# Side-chain changes at the interface between an antibody Fv and a DNA polymerase beta-like domain

## The starting design

The starting design was an antibody Fv of 235 residues, set against a largely helical surface of a DNA polymerase beta-like N-terminal domain-containing protein from Dehalococcoidia. All structures and binding effects described here were computed, and none was measured.

Target sequence: MENAAVAQVFRDLADVLERKKENPFKIRSYRRAAETIEVLPVQLEQVVSEGRLRELPGVGEAIARKITEILTTGRLQKLEELRAEMSGK

Starting design: VH: EVQLVESGGGVVQPGGSLRLSCVASGFTVYDSFMNWVRQAPGKGLEWVAFVAARRNLTYYAESVRGRFTISRDDSKNTVFLQMDSLRPEDTAIYYCAKSLQISSPYYIHLLIDHWGQGTLVTVSS VL: QSALTQPASVSGSPGQSITISCTGTTSDDDLLDHVSWYQQHPGKAPKAIIFDVSKRPSGISNRFSGSKFGNTASLTISGLQAEDEADYYCAANEDIVRMLFGGGTKVTVL

Predicted structure:
């Protein structure tokens, strides 16, 4: 999966949380993670394979787990659930 | 029914190489999360390597990173573990293992739901 | 050295209940939120008996139950039987993929 696609997942997550008026501190952290990922000079898959995700700026345990989920499964379950909630059922 | 059959274990000298094979039946390896887990004689379980479903994404335990390579041949429904620069501490039974994705609200995790019988690797002079 | 600490052995008499603890050695409070337990009889491959803290895979006896409090997970075997004599491992995902196993607990039925 390309870095830009992973970054977009975090931007989409931030946008959904913002529409739900969630904690602005969390929203900012997800947008920062998207910025870090998008400008990364190497593929995220390489960083993961080398065990260096937590070395990335703005990437702590929770964000590293989300990156690993996206790369492993192609989706982020948290985002899928939030989108379902917003479509009214 | 799911089955995993490992082969390729044996005795090698330190610094040597071995390639383990895991032939799967009852499911498609390409669509599955696959692992190698090892157990040294008289010791506990240690996760070794993983390959993601439908991707070339791999993960390794720090103890084997740079020496071991997990791969698959989807046409043969087979997973491999290439083990290079073997050390005495790599002596173990090596299990091929399939993971099931467990989804909870806002979270996922993996459970090993099927194990092979294991193949013994002995690294000694 | 495992990041998950289990007692080396636990014993009980037939019909009794025993509990095996699994304690994380990190301050990651999410580590055991999805703990799983594996049973391994001598010479056999492991088998999953508990996942997601307290859920049982199909075919696993309700004598096996799981719980978590704080940074400690517990496996309880009620109505202990001779066939429960085995090694038991807790496991957690450090991230979604990387699995950490406890050191294992040998259960002896007296």
């Amino acid at each position: 999966m390309e870095n830009a696609a992973v970054a977009q997942v975090f931007r989409d997550l931030a946008d959904v949380l913002e529409r739900k008026k969630e904690n602005p501190f969390k929203i900012r952290s997800y947008r920062r993670a998207a910025e870090t990922i998008e400008v990364l000079p190497v593929q995220l898959e390489q960083v993961v394979s080398e065990g260096r995700l937590r070395e990335l700026p703005g990437v702590g345990e929770a964000i590293a787990r989300k990156i690993t989920e996206i790369l492993t499964t192609g989706r982020l379950q948290k985002l899928e659930e939030l989108r379902a909630e917003m479509s009214g059922k | 029914e799911v089955q995993l059959v490992e082969s390729g274990g044996g005795v090698v000298q330190p610094g040597g190489s071995l390639r383990l094979s895991c032939v799967a039946s009852g499911f498609t390896v390409y669509d599955s999360f696959m692992n190698w887990v090892r157990q040294a004689p008289g010791k506990g379980l240690e996760w070794v390597a993983f390959v993601a479903a439908r991707r070339n994404l791999t993960y390794y335990a720090e103890s084997v990173r740079g020496r071991f390579t997990i791969s698959r041949d989807d046409s043969k429904n087979t997973v491999f573990l290439q083990m290079d620069s073997l050390r005495p501490e790599d002596t173990a039974i090596y299990y091929c293992a399939k993971s099931l994705q467990i989804s909870s609200p806002y979270y996922i995790h993996l459970l090993i739901d099927h194990w092979g019988q294991g193949t013994l690797v002995t690294v000694s002079s | 050295q495992s990041a998950l600490t289990q007692p080396a052995s636990v014993s009980g008499s037939p019909g009794q209940s025993i509990t095996i603890s699994c304690t994380g050695t990190t301050s990651d409070d999410d580590l055991l939120d999805h703990v799983s337990w594996y049973q391994q009889h001598p010479g056999k491959a492991p088998k999953a008996i508990i996942f997601d803290v307290s859920k049982r895979p199909s075919g696993i006896s309700n004598r096996f139950s799981g719980s978590k409090f704080g940074n400690t997970a517990s496996l309880t075997i009620s109505g202990l039987q001779a066939e429960d004599e085995a090694d038991y491992y807790c496991a957690a995902n450090e991230d979604i993929v990387r699995m950490l196993f406890g050191g294992g607990t040998k259960v002896t039925v007296l």

Binder residues are prefixed HC (heavy chain) or LC (light chain), and residues without a prefix belong to the target. Numbering is sequential along each chain and follows no antibody scheme.

In the starting model, HC F33, HC F50, HC A52 and LC V97 clustered around T72, to which HC Y59 made a hydrogen bond. CDR-H2 extended along the neighbouring surface: HC R55 hydrogen-bonded to the backbone of L71, HC L57 lay against E45 and L71, and HC T58 reached S49, as did the framework residue HC R65. From CDR-H3, HC I108 covered E69, T73 and Q77, while HC Y106 rested on K78, E81 and L82 and hydrogen-bonded to E85. In the light chain, LC I96 met E69, and LC D28 formed a salt bridge with R65 close to the like charge of E61.

Each trial altered the best design so far, termed the baseline, and was compared with it.

## Trial 1: HC Y107S

With HC Y107S, the Fv was predicted to bind the target far more tightly. The tyrosine, in CDR-H3, had only grazed R65 and Q77, and the serine kept a faint contact with Q77. Elsewhere, HC R55 gained a hydrogen bond to the backbone of T73, and HC Y106 settled against E85. Removing a bulky ring that contributed little may have let the surrounding loops seat more closely. The change was carried forward.

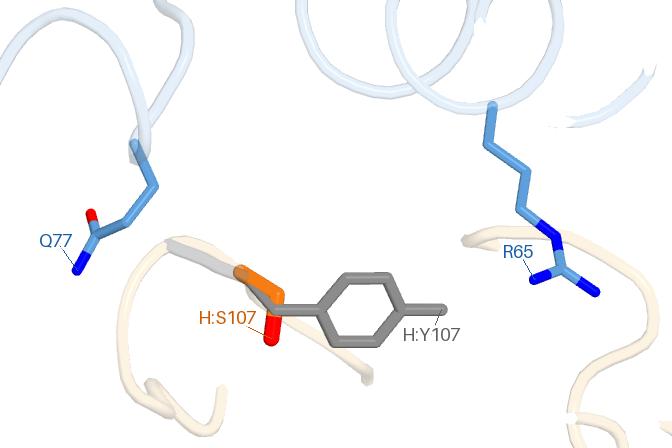
HC Y107S with target R65 and Q77, showing the old side chain in gray, the new one in orange and target residues in blue. These views use one predicted model apiece and draw its polar contacts as dashes; the description keeps to bonds found in a majority of the models.

## Trial 2: LC E94D

Predicted binding by the LC E94D variant trailed that of the baseline by a wide margin. In the baseline, this CDR-L3 glutamate made only marginal contact with R65, yet the aspartate variant could not be placed reliably on the target. Aspartate keeps the charge on a shorter side chain and might have disturbed the loop, but the contacts did not explain so large an effect. Glutamate was retained.

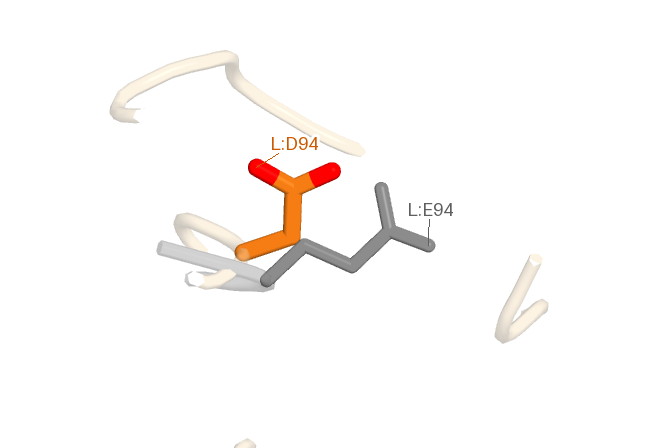
LC E94D, with no target residue near enough to be drawn.

## Trial 3: HC I108P

HC I108P and the baseline were about equivalent in predicted affinity. Proline lay against E69 and Q77, as the isoleucine had, suggesting that either nonpolar residue could cover this patch from CDR-H3. HC R65 gained contact with G51 and the backbone of HC S104 hydrogen-bonded to Q77, while HC Y106 lost its packing against E85. The change was not adopted.

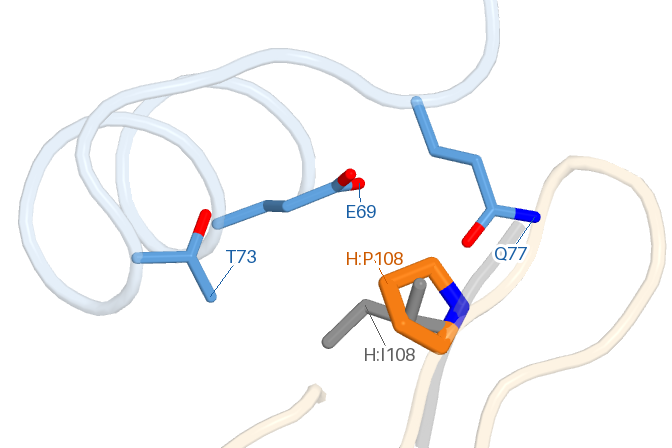
HC I108P with target E69, T73 and Q77.

## Trial 4: HC P105Y

The HC P105Y variant showed a loss in computed affinity. Both proline and tyrosine merely brushed E81, so the larger ring found nothing new to engage. The contacts left the loss unexplained, although proline restricts the backbone and may have helped to shape CDR-H3. It remained in the baseline.

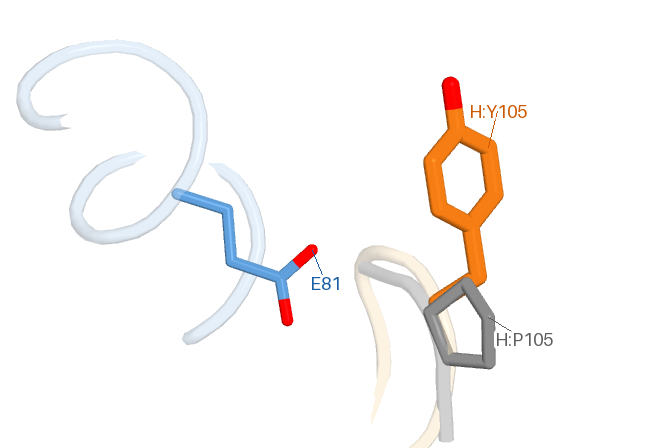
HC P105Y with target E81.

## Trial 5: HC F50Y/A52S

An Fv carrying HC F50Y/A52S was predicted to bind far more loosely. Both positions lie in CDR-H2 and faced T72, the phenylalanine closely and the alanine lightly. The variant yielded no dependable binding geometry. Each change added a hydroxyl group to a nonpolar cluster, where it may have been crowded or lacked a hydrogen-bond partner. Their separate effects could not be distinguished, and neither was kept.

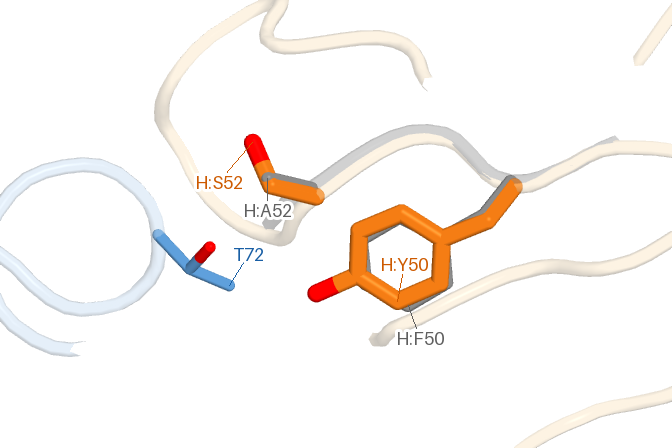
HC F50Y/A52S with target T72, the variant being laid onto the earlier design's pose.

## Trial 6: HC A52G

Modelled binding by the HC A52G variant fell short of the baseline. The alanine's light contact with T72 gave way to no consistent target contact. HC R55 lost its hydrogen bonds to the backbone of T72 and T73, and the backbone of HC Y106 lost its bond to E81, although LC D95 gained a salt bridge with target R54. The methyl group may have filled a small space or steadied CDR-H2, which glycine would leave more flexible. Alanine was retained.

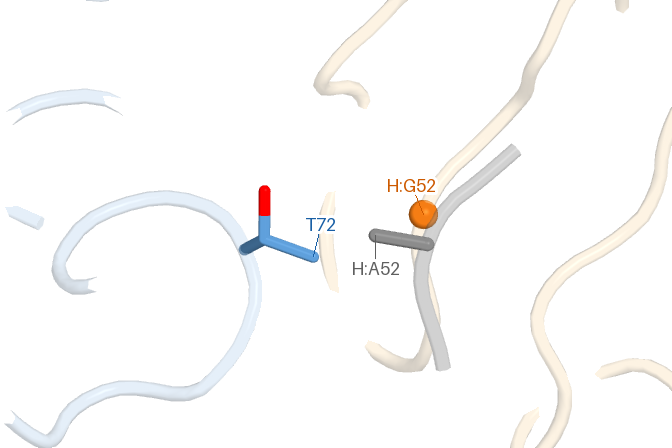
HC A52G with target T72.

## Trial 7: HC R55P

Relative to the baseline, HC R55P was far weaker in predicted binding. The CDR-H2 arginine had hydrogen-bonded to the backbone of L71, T72 and T73, and the proline variant had no credible placement. These target residues end a helix, where exposed carbonyl groups suit a positively charged hydrogen-bond donor. Proline offers no such donor and may also have distorted the loop. The baseline was unchanged.

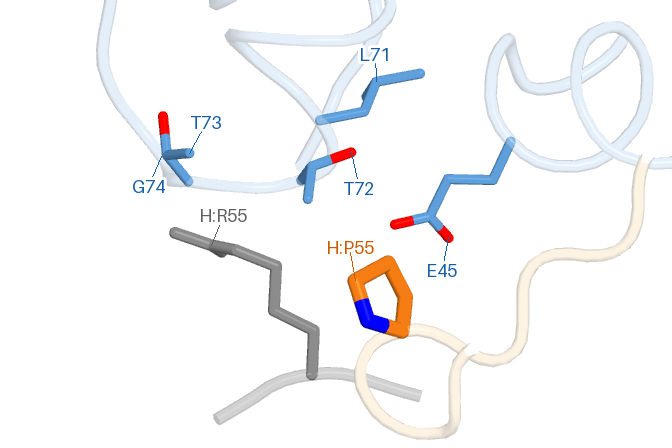
HC R55P with target E45, L71, T72, T73 and G74.

## Trial 8: LC I96S

The LC I96S variant registered a large loss in predicted affinity. The CDR-L3 isoleucine had rested against T68 and E69, whereas the position of the serine variant on the target was uncertain. Even polar residues present methyl and methylene groups against which a hydrophobic side chain can pack, and serine was probably too small and polar to cover them. Isoleucine stayed.

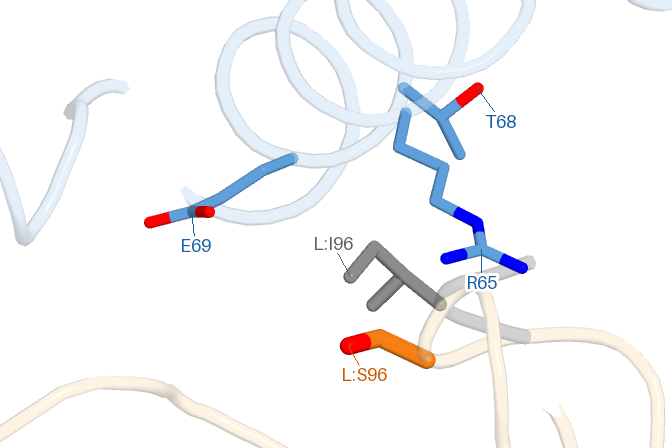
LC I96S with target R65, T68 and E69, the variant being laid onto the earlier design's pose.

## Trial 9: HC Y106P

With HC Y106P, the Fv was expected to bind much less tightly. The tyrosine had lain along K78, E81, L82 and E85, hydrogen-bonding to E85 through its side chain and to E81 through its backbone. No reliable complex emerged with proline. Lacking an amide hydrogen, and following directly on HC P105, it may have forced a backbone arrangement unsuited to this helix. The change was discarded.

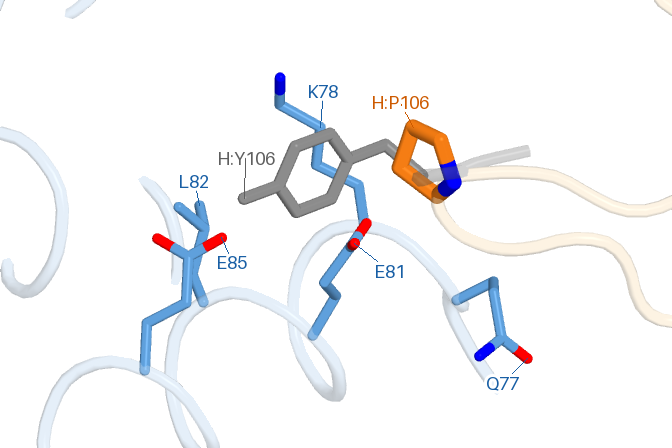
HC Y106P with target Q77, K78, E81, L82 and E85.

## Trial 10: HC R55K/LC V97P

Computed binding by the HC R55K/LC V97P variant lagged far behind the baseline. The arginine had bonded to the backbone from L71 to T73, and the CDR-L3 valine had lightly touched T72. The variant could not be positioned with confidence. Lysine may have reproduced the arginine's bonds poorly, and proline may have reshaped CDR-L3, but this trial could not apportion the loss. Neither change was carried forward.

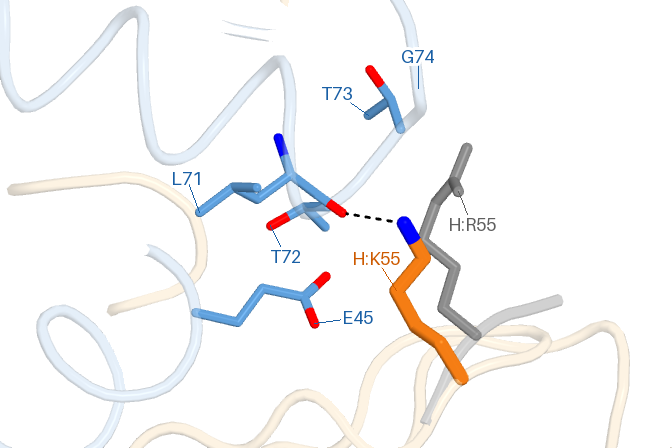
HC R55K with target E45, L71, T72, T73 and G74.

## Trial 11: HC Y106R

HC Y106R was weaker than the baseline in predicted binding. Arginine preserved the contacts with K78, E81 and L82 and the backbone hydrogen bond to E81, and it formed a salt bridge with E85 in place of the tyrosine's hydrogen bond and packing. An exposed salt bridge often contributes little, and the new charge also lay near K78. Either factor might account for the result. Tyrosine remained for the next trial.

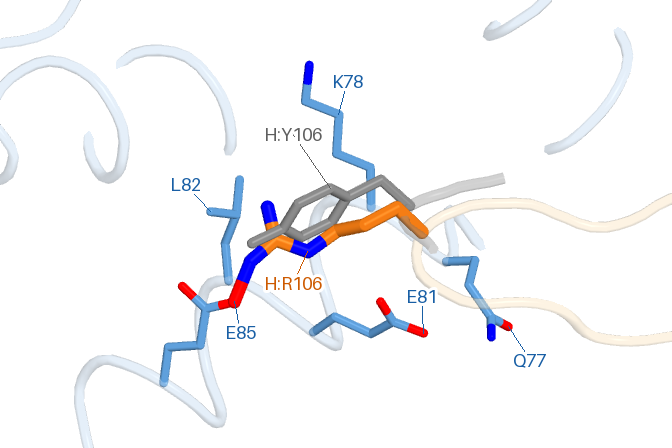
HC Y106R with target Q77, K78, E81, L82 and E85.

## Trial 12: LC D95M

The LC D95M variant showed a gain in computed affinity. The CDR-L3 aspartate had only skimmed T68, whereas methionine rested against A64. HC T58 gained a hydrogen bond to S49, and HC R55 lost its bond to the backbone of L71. A flexible, nonpolar side chain probably suited the alanine's methyl group better than a carboxylate, which is costly to remove from water. This variant became the baseline.

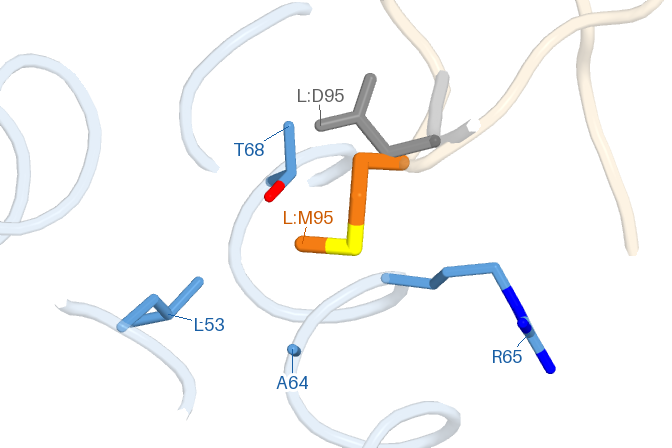
LC D95M with target L53, A64, R65 and T68.

## Trial 13: HC Q101E/Y106G

An Fv carrying HC Q101E/Y106G was predicted to bind more tightly. At HC position 101 in CDR-H3, a glutamine that scarcely reached T73 became a glutamate that formed a salt bridge with R75. Glycine at HC position 106 gave up the tyrosine's side-chain contacts along the helix from K78 to E85, but hydrogen-bonded to E81 through its backbone. HC I108 also gained contact with T73.

The new charge pair, a more pliable loop or both may have been responsible, since neither change was tested alone. The aromatic ring was dispensable in this combination, which suggested that the earlier proline and arginine had introduced problems of their own. Both changes were carried forward.

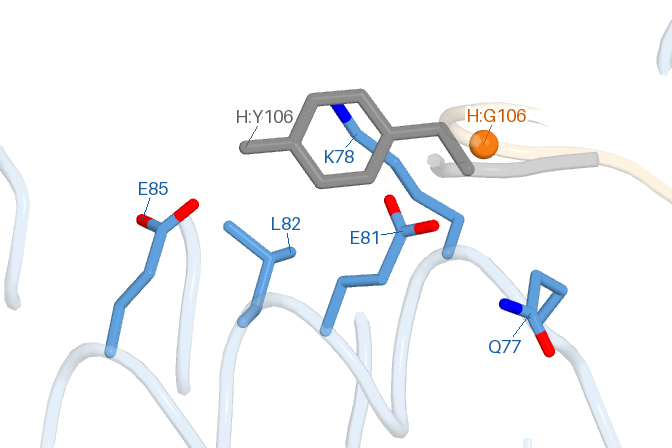
HC Y106G with target Q77, K78, E81, L82 and E85.

## Trial 14: HC R55K

Predicted binding by the HC R55K variant trailed that of the baseline. Arginine had lain against T73 and hydrogen-bonded to its backbone, whereas lysine only rested against L71. LC I96 also lost contact with R65. Because the charge was preserved, the result pointed to the reach and hydrogen-bonding geometry of the guanidinium group, consistent with both earlier trials at this position. Arginine was retained.

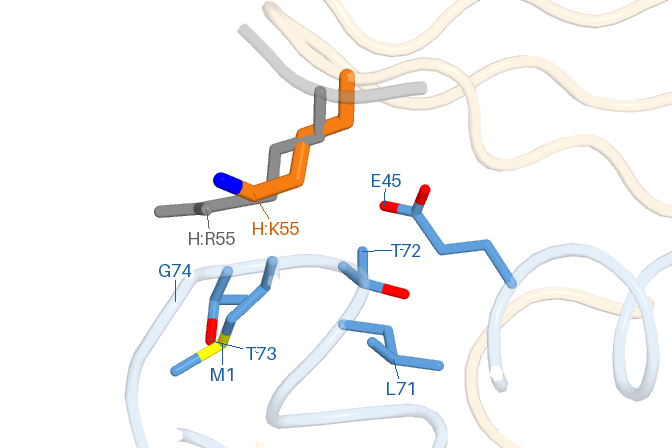
HC R55K with target M1, E45, L71, T72, T73 and G74.

## Trial 15: HC S104T

HC S104T and the baseline were roughly equal in modelled affinity. Serine and threonine both made only glancing contact with Q77 and E81, so the added methyl group apparently neither filled a gap nor caused a clash at this edge of CDR-H3. The change was not adopted.

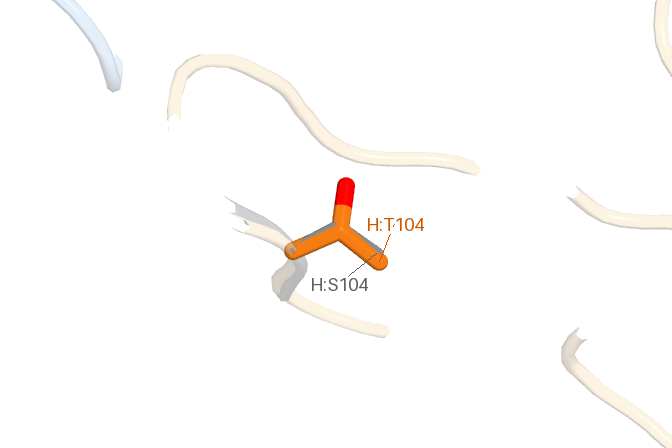
HC S104T, with no target residue near enough to be drawn.

## The final design

The best design was the baseline established in trial 13, which carried HC Q101E/Y106G/Y107S and LC D95M. It was predicted to bind far more tightly than the starting design, although confidence in its modelled interface was only moderate.

Final design: VH: EVQLVESGGGVVQPGGSLRLSCVASGFTVYDSFMNWVRQAPGKGLEWVAFVAARRNLTYYAESVRGRFTISRDDSKNTVFLQMDSLRPEDTAIYYCAKSLEISSPGSIHLLIDHWGQGTLVTVSS VL: QSALTQPASVSGSPGQSITISCTGTTSDDDLLDHVSWYQQHPGKAPKAIIFDVSKRPSGISNRFSGSKFGNTASLTISGLQAEDEADYYCAANEMIVRMLFGGGTKVTVL

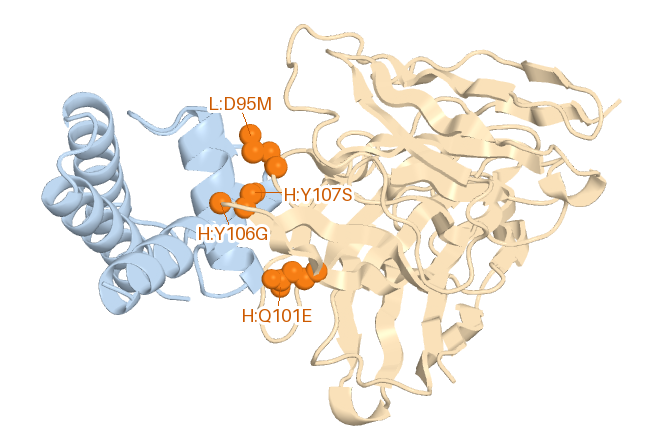
The whole final complex, with the target in pale blue, the binder in pale orange and the side chains that differ from the start as orange spheres.

## What the target wanted from a binder

The predictions favoured nonpolar cover along the target helix from A64 to T72. HC F33, HC F50, HC A52 and LC V97 surrounded T72, LC I96 covered R65, T68 and E69, and LC M95 extended the patch to A64. At HC position 108, isoleucine and proline served about equally. HC L57 and HC Y59 continued the packing towards V48, although neither was varied.

Polar contacts bordered this patch. The models preferred arginine at HC position 55 for the backbone at the helix end, and HC T58 and HC R65 held S49. In CDR-H3, they favoured serine over tyrosine at position 107 and proline over tyrosine at position 105. They also favoured glutamate at HC position 101, facing R75, together with glycine at HC position 106, beside E81, with support only for the pair.

The predictions argued against proline at HC position 55 or 106, serine at LC position 96, glycine at HC position 52 and the paired addition of hydroxyl groups beside T72. Charge alone was a poor guide: HC R55K and LC E94D preserved it, and HC Y106R added a salt bridge, yet each weakened predicted binding.